Sequence variants of a minibinder designed against an esterase

The target was an esterase with the sequence: MPEVTIERTVEWYDTDAAGHQHHSVILRWAEAAEAELLRQHDVAWLFGRTPRVRHEVDYRSRLWFGEVCKTRFWVDRFGRTSLTFAFEVHGQNGLVANGSVVVVHAEPDQDKATPWPDEVVAALGGRS

The starting binder had the sequence: MARYEAVVGNVHAIVTVFDEPDGDRMRIRMEFPGFDDVDSDSELAELNEAFQSLLAQVEREDPDHYDEVAYDLRHILEREAR

The predicted pose of the binder on its target:
């Protein structure tokens, strides 16, 4: 299954006054990893065509300024009209957060989920 | 576990907040059942209105989690607006 890992460092603006993470950094890192995965497989044009139908994040521990974190992001399940991504964020002391995102394929002029185009199926492993 | 729901026009949004007894771990689930795309100004406005309704419910019922839910919903709204 397609997978990517990106590395980010907790910046000062990612923390509150006590030095703890603002959990929004987790979602930004997950989105950056998603974009990189799509770019690596030449399907970055999918942005704007994959509305989210489920988003779940388990925030397990806090991050600190200057901590280096790796976000592992992968295709967990590839359905006919849907796609489940999963991700894990690891800091220097272990797992910080993990989650999943379910998206569906929707063209701009359609009001329901439709099957993935063949090139997306080939790129993201539905039939490869 | 607390579950909040909003329906505005074609948008149906559900947020579930799971809290652990030790207080350090939290899970947030967001669901958009029966979703068709959000590709018009009116549907984007409906999404924002649904999110504001959810946030008002969270603020009233569980204000300690308000900021976490608001950040997650804002992230989704910003992505859909692209």
């Amino acid at each position: 299954m397609p997978e990517v890992t990106i590395e980010r460092t907790v910046e000062w603006y990612d923390t509150d006054a006590a030095g703890h993470q603002h959990h929004s950094v987790i979602l930004r890192w997950a989105e950056a990893a998603e974009a990189e995965l799509l770019r690596q497989h030449d399907v970055a044009w999918l942005f704007g065509r994959t509305p989210r139908v489920r988003h779940e994040v388990d925030y397990r521990s806090r991050l600190w300024f200057g901590e280096v974190c790796k976000t592992r992001f992968w295709v967990d399940r590839f359905g006919r009209t849907s796609l489940t991504f999963a991700f894990e964020v690891h800091g220097q002391n272990g797992l910080v957060a993990n989650g999943s995102v379910v998206v569906v394929h929707a063209e701009p002029d359609q009001d329901k989920a439709t099957p993935w185009p063949d090139e997306v199926v080939a790129a993201l492993g539905g039939r490869s | 576990m607390a579950r909040y729901e909003a329906v505005v026009g074609n948008v149906h949004a559900i947020v579930t907040v799971f809290d652990e007894p030790d207080g350090d771990r939290m899970r947030i689930r967001m669901e958009f059942p029966g979703f068709d795309d959000v590709d018009s100004d009116s549907e984007l406005a409906e999404l924002n209105e649904a999110f504001q309704s959810l946030l008002a419910q969270v603020e009233r019922e569980d204000p300690d989690h308000y900021d976490e839910v608001a950040y997650d919903l804002r992230h989704i709204l910003e992505r859909e607006a692209r």

All structures and outcomes described here were predicted by computation, and none was measured experimentally.

The first design changed Glu80, in the binder's second helix, to Ile. The glutamate had only grazed target Pro51 and Arg52. Following this mutation, predicted binding was reduced, and the starting binder remained the parent sequence. The variant could not be placed reliably on the target, so its contacts offered no explanation.

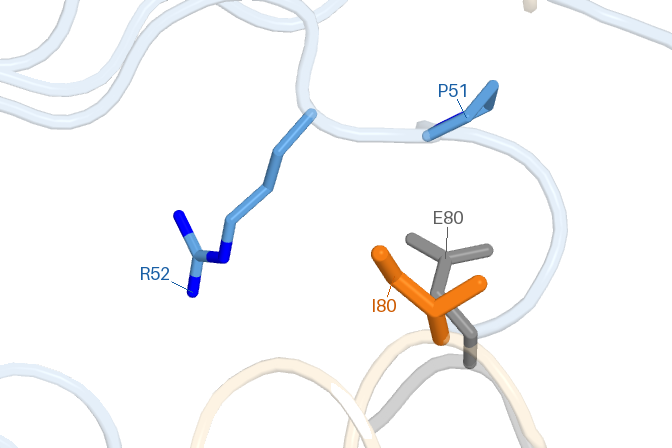
Glu80 to Ile, overlaid on the parent's pose near target Pro51 and Arg52, with the old side chain gray, the new one orange and target residues blue. Each close-up shows one of several predicted models, with close polar atoms joined by dashes; the text goes by what most predictions agree on, which may be fewer bonds.

The second design combined Asp39 to Val with His75 to Met. Loop residue Asp39 had no consistent partner, whereas His75, in the second helix, rested against target Leu27 and Glu31. The variant was predicted to be a worse binder than the parent sequence and was set aside. No dependable binding geometry emerged, and the effects of the two mutations could not be separated.

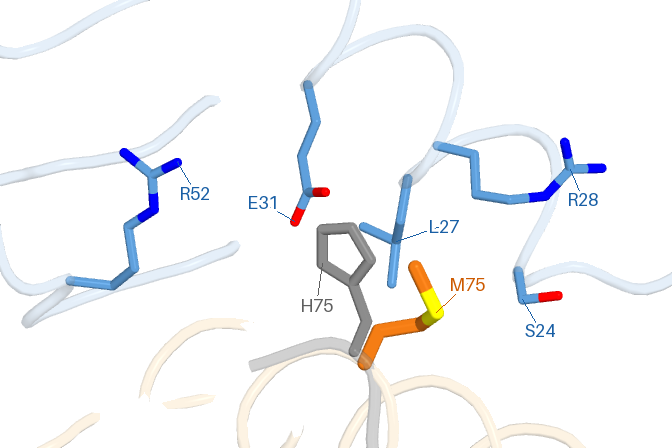
His75 to Met, with target Ser24, Leu27, Arg28, Glu31 and Arg52.

Phe18, in the binder's second strand, had marginal contact with target Glu56 and was changed to His. According to the model, this decreased binding, and Phe18 was retained. The modelled complex was uncertain; the phenylalanine may have mattered more to the binder's own fold than to the interface.

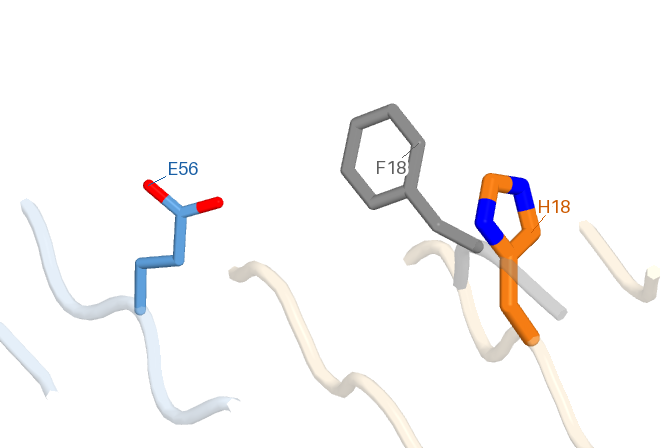
Phe18 to His, with target Glu56.

The next mutation, Asp36 to Val, replaced a binder loop residue that lay against target Lys112. Following this change, predicted binding was greatly enhanced, and the design became the parent sequence. Val36 itself only brushed target Pro51, but binder Asp37 now packed against that proline, and binder Met30 against target His55. Exchanging a charge for a small hydrophobic group probably let the loop and the adjoining strand settle more closely onto the target.

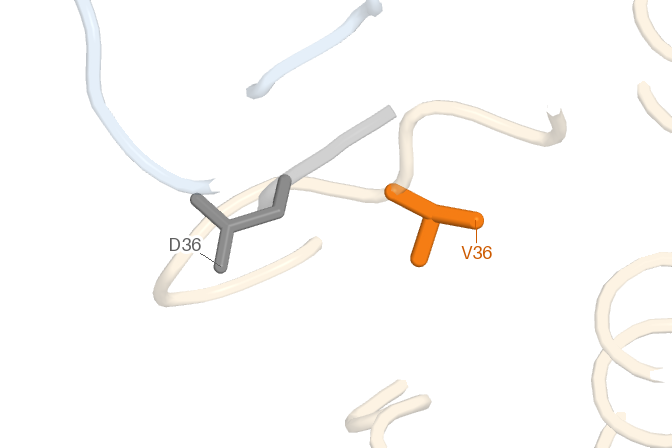
Asp36 to Val, with the earlier binder overlaid on the new pose and no target residue near enough to be drawn.

Phe32 to Pro altered the binder's third strand, where the phenylalanine packed against target Val53 and shared a backbone hydrogen bond with it. The variant was computed to be a far worse binder than the parent sequence and was dropped. It had no reliable placement on the target. Proline lacks an amide hydrogen and restricts backbone geometry, so it probably disrupted the pairing between binder and target strands.

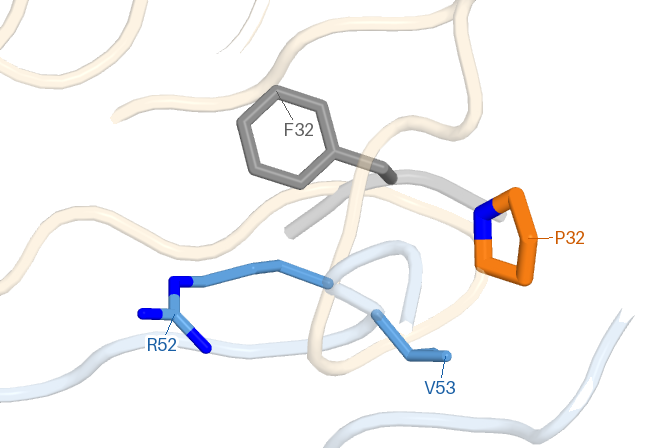
Phe32 to Pro, overlaid on the parent's pose, with target Arg52 and Val53.

In the binder's second helix, Asp72 was changed to Ser. The aspartate had contacted target Leu27 and formed a hydrogen bond with target Tyr59. The model indicated that the mutation increased binding, and it was carried forward. Ser72 made only slight contact with either residue, so the benefit may have come from removing a carboxylate beside the hydrophobic leucine, where shedding its water could cost more than a hydrogen bond returned.

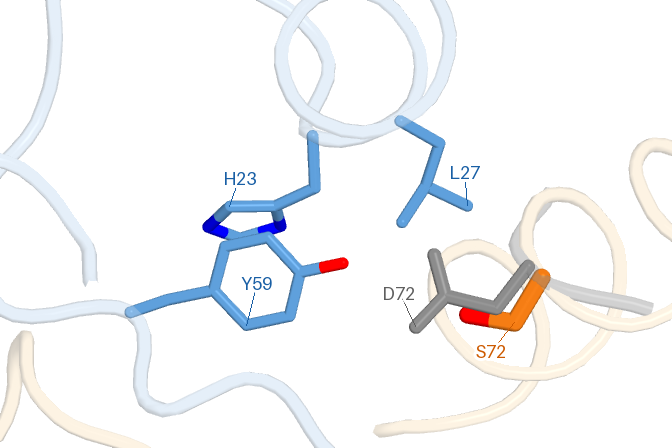
Asp72 to Ser, with target His23, Leu27 and Tyr59.

Binder His75, which lay against target Leu27 and Glu31, was next changed to Ile. After this mutation, predicted binding was reduced, and the histidine was kept. Ile75 still met Leu27 but no longer Glu31. Binder Arg79 gained a hydrogen bond to target Thr50, while binder Arg74 came near the similarly charged target Arg28. A branched aliphatic side chain apparently covered this part of the target helix less well than a flat ring.

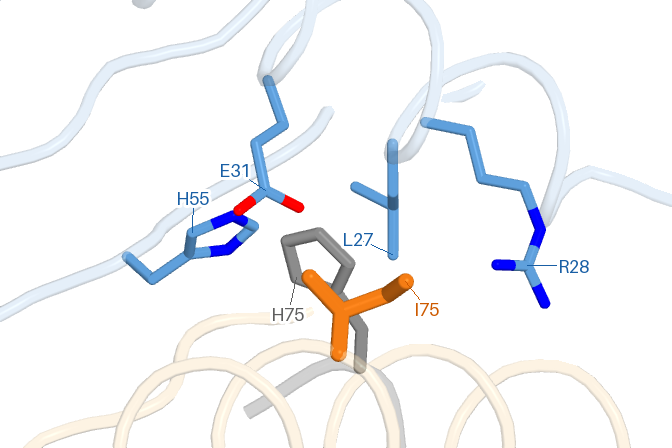
His75 to Ile, with target Leu27, Arg28, Glu31 and His55.

Another design paired Asp39 to Tyr with His75 to Ser. In the parent sequence, Asp39 sat near the negative charge of target Asp111, and His75 touched target Leu27 and Glu31. The variant was predicted to bind less well than the parent and was not retained. Tyr39 found no lasting partner, and Ser75 kept only Leu27. Binder Val38 and Arg82 gained contacts with target Pro108 and Phe47, respectively, but binder Arg27 lost its salt bridge to target Glu56. Loss of the ring at position 75 was a plausible cause, although it was not isolated.

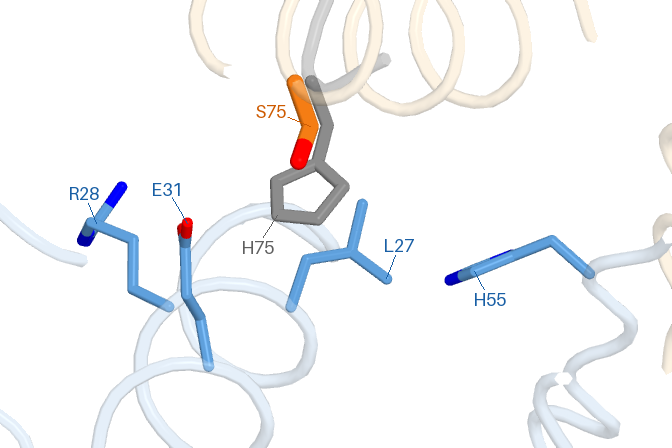
His75 to Ser, with target Leu27, Arg28, Glu31 and His55.

Arg25 to Glu reversed the charge of a binder loop residue that formed a salt bridge with target Asp58 and lay against target Arg60, despite their shared positive charge. In the model, the reversal decreased binding, so Arg25 stayed. Glu25 still touched Arg60, but the bridge to Asp58 was gone, as was that between binder Arg27 and target Glu56. Complementing the acidic residues of this target strand seemed to matter more than relieving repulsion from Arg60.

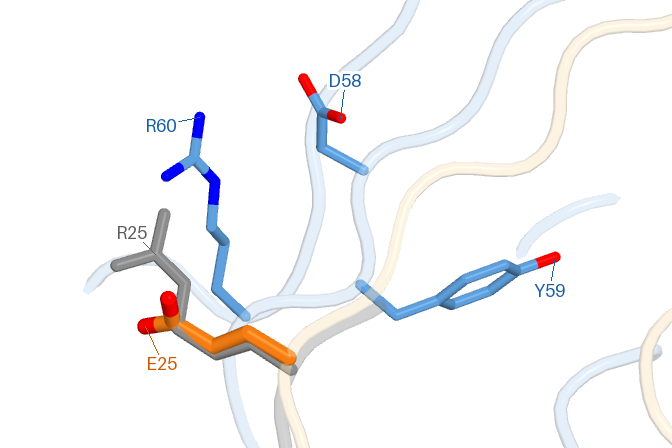
Arg25 to Glu, with target Asp58, Tyr59 and Arg60.

Met30 to Val and Asp37 to Arg were introduced together. Met30, in the third strand, had a backbone hydrogen bond and a packing contact with target His55, and loop residue Asp37 rested on target Pro51. Following these mutations, predicted binding was enhanced, and both entered the parent sequence. Val30 preserved the backbone bond. Arg37 packed against target Pro51 and Pro108 and hydrogen-bonded to the backbone of target Ala106, Glu107 and Gln110. Binder Val36 gained a backbone bond with target Arg52, although binder Phe32 and Phe35 ceased to pack against target Val53. Arginine's reach and multiple hydrogen-bond donors suit a loop with exposed carbonyls, which may explain the gain, but valine's preference for strands could also have contributed.

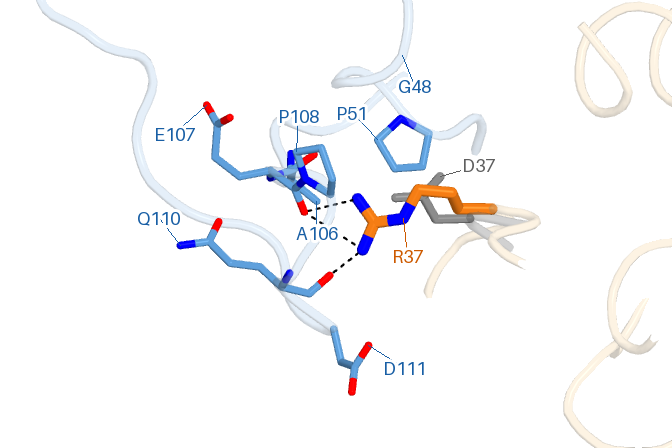
Asp37 to Arg, with target Pro51, Ala106, Glu107, Pro108 and Gln110 among the residues drawn.

The following design carried Val36 to Ser and His75 to Gly. Val36 had packed against target Arg52 and bonded to its backbone, while His75 contacted target Leu27, Glu31 and His55. This variant was a worse predicted binder than the parent sequence and was discarded. Ser36 lost the backbone bond and only skimmed target Pro51 and Arg52, and Gly75 scarcely reached target Ser24 and Leu27. Either mutation could have been responsible, since both removed packing surface, and glycine also tends to destabilize helices.

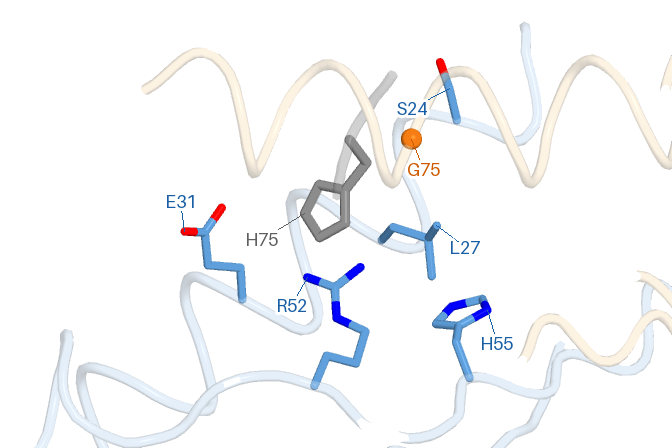
His75 to Gly, with target Ser24, Leu27, Glu31, Arg52 and His55.

Arg29 to Asn and Glu31 to Trp were combined in the binder's third strand. Both original residues lay against target Arg54, and Arg29 also formed a salt bridge with target Glu56. According to the model, the pair sharply decreased binding, and neither was kept. Asn29 hydrogen-bonded to Glu56, and Trp31 still contacted Arg54. Binder Asp24 gained a salt bridge to target Arg62, but binder Val36 lost its backbone bond to target Arg52. Neutral side chains were probably poor replacements for charges that had complemented Glu56 and Arg54, though the share of each was unresolved.

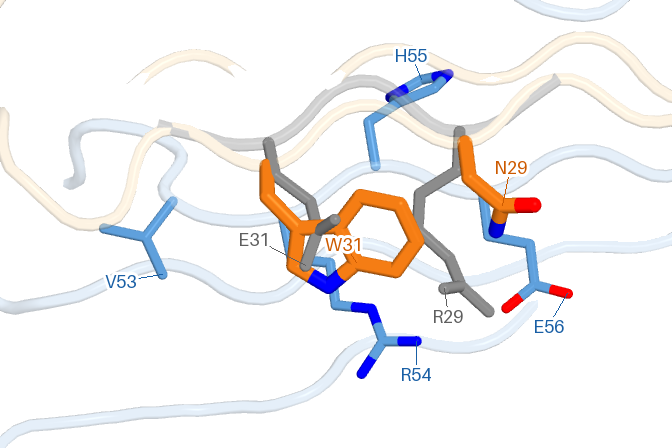
Arg29 to Asn and Glu31 to Trp, with target Val53, Arg54, His55 and Glu56.

Tyr71 to Ala and Ser72 to Val changed neighbors in the binder's second helix. Tyr71 had rested on target His23 and Ser24, whereas Ser72 made only glancing contact with target Leu27, His55 and Tyr59. With these mutations, predicted binding was enhanced, and the design became the parent sequence. Ala71 kept both of the tyrosine's partners, and Val72 packed against Leu27. Binder Arg37 added a hydrogen bond to the backbone of target Pro108, while binder Glu68 lost one to target His23. A nonpolar residue plausibly suited the leucine better than serine or aspartate had, but the smaller side chain at position 71 may also have helped.

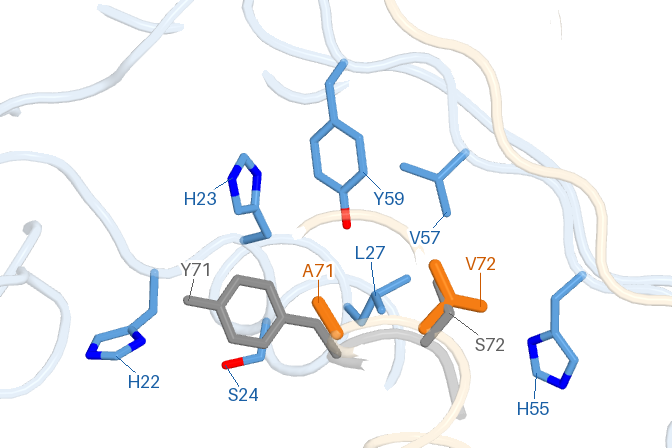
Tyr71 to Ala and Ser72 to Val, with target residues including His23, Ser24, Leu27, His55 and Tyr59.

Met26 to Val was then paired with His75 to Phe. Met26, in the third strand, shared a backbone hydrogen bond with target Tyr59, and His75 lay on target Leu27 and Glu31. The variant was predicted to be a better binder than the parent sequence and replaced it. Val26 kept the backbone bond and, along with binder Ile28, packed against Tyr59. Phe75 contacted target Leu27, Glu31 and His55, and binder Arg27 regained its salt bridge to target Glu56. Neither mutation was examined alone, but a preference for a flat ring at position 75 would fit both this result and the poorer designs containing Met, Ile, Ser or Gly there.

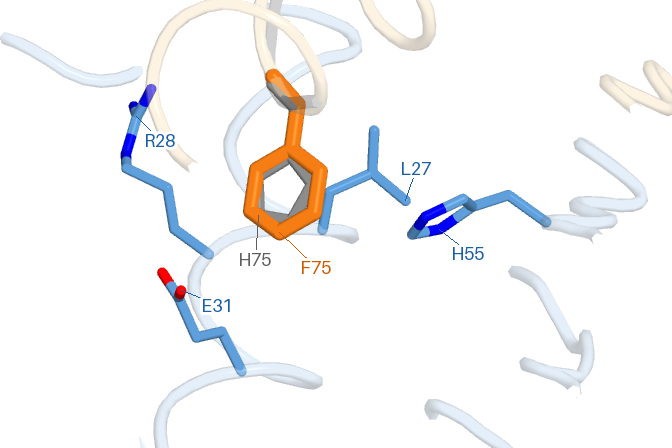
His75 to Phe, with target Leu27, Arg28, Glu31 and His55.

Two binder loop mutations, Asp24 to Glu and Arg37 to Ala, came next. Asp24 had lightly touched target Tyr59, while Arg37 lay against target Pro108 and bonded to the backbone of target Ala106, Glu107 and Gln110. Following these changes, predicted binding was reduced, and the parent sequence was retained. Glu24 remained peripheral, and Ala37 contacted only target Pro51. Loss of the arginine's hydrogen bonds, which a methyl group cannot supply, was the likelier cause, although an effect of Glu24 was not excluded.

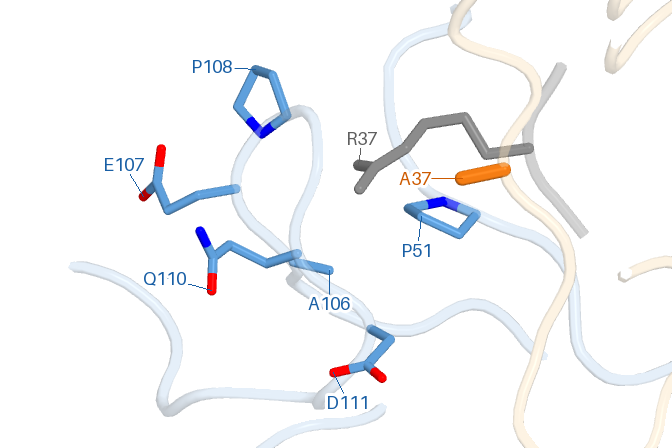
Arg37 to Ala, with target Pro51, Ala106, Glu107, Pro108, Gln110 and Asp111.

Arg25 to Glu was also examined alongside Val30 to Leu. Arg25 had bridged to target Asp58 and lain against target Arg60, and Val30 had a backbone hydrogen bond with target His55. The variant was computed to bind less well than the parent sequence and was not adopted. Leu30 kept the backbone bond. Glu25 formed a salt bridge with Arg60 but sat near the negative charge of Asp58, and binder Arg27 again lost its bridge to target Glu56. As with the single mutation, an acid seemed ill suited to this position, though the leucine's contribution was unknown.

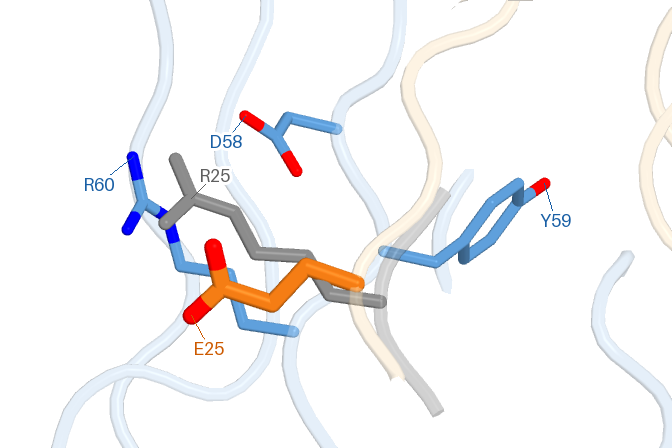
Arg25 to Glu in the design that also carried Val30 to Leu, with target Asp58, Tyr59 and Arg60.

The best design overall was the one that added Met26 to Val and His75 to Phe. It also carried Val30, Val36, Arg37, Ala71 and Val72 from earlier parents. Its interface was modelled with confidence, and it was predicted to bind far better than the starting binder.

Its sequence was: MARYEAVVGNVHAIVTVFDEPDGDRVRIRVEFPGFVRVDSDSELAELNEAFQSLLAQVEREDPDHYDEVAAVLRFILEREAR

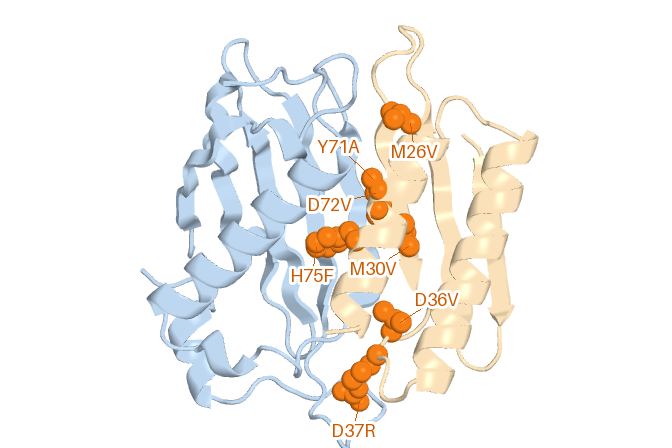
The final complex, with the target in pale blue, the binder in pale orange and side chains that differ from the start as orange spheres.

Taken together, the predictions favored a binder that paired its backbone with the target's strand, through binder positions 26, 28, 30, 32 and 36 opposite target Tyr59, Val57, His55, Val53 and Arg52. Along this stretch they favored complementary charges, with binder arginines at 25, 27 and 29 facing target Asp58 and Glu56, and binder Glu31 beside target Arg54. In the binder's following loop, valine in place of aspartate at 36 gave the largest predicted gain, and arginine at 37 appeared well suited to the target backbone between Ala106 and Gln110.

In the binder's second helix, the predictions favored a small uncharged residue at 72 and an aromatic ring at 75 against target Leu27, while alanine sufficed at 71. Support for Val26, Val30, Arg37, Ala71, Val72 and Phe75 came only from paired mutations. The models disfavored proline in the pairing strand, an acid at 25, 36 or 72, joint removal of the charges at 29 and 31, and nonaromatic residues at 75. They also disfavored Phe18 to His and Glu80 to Ile, although those binder positions had little contact with the target.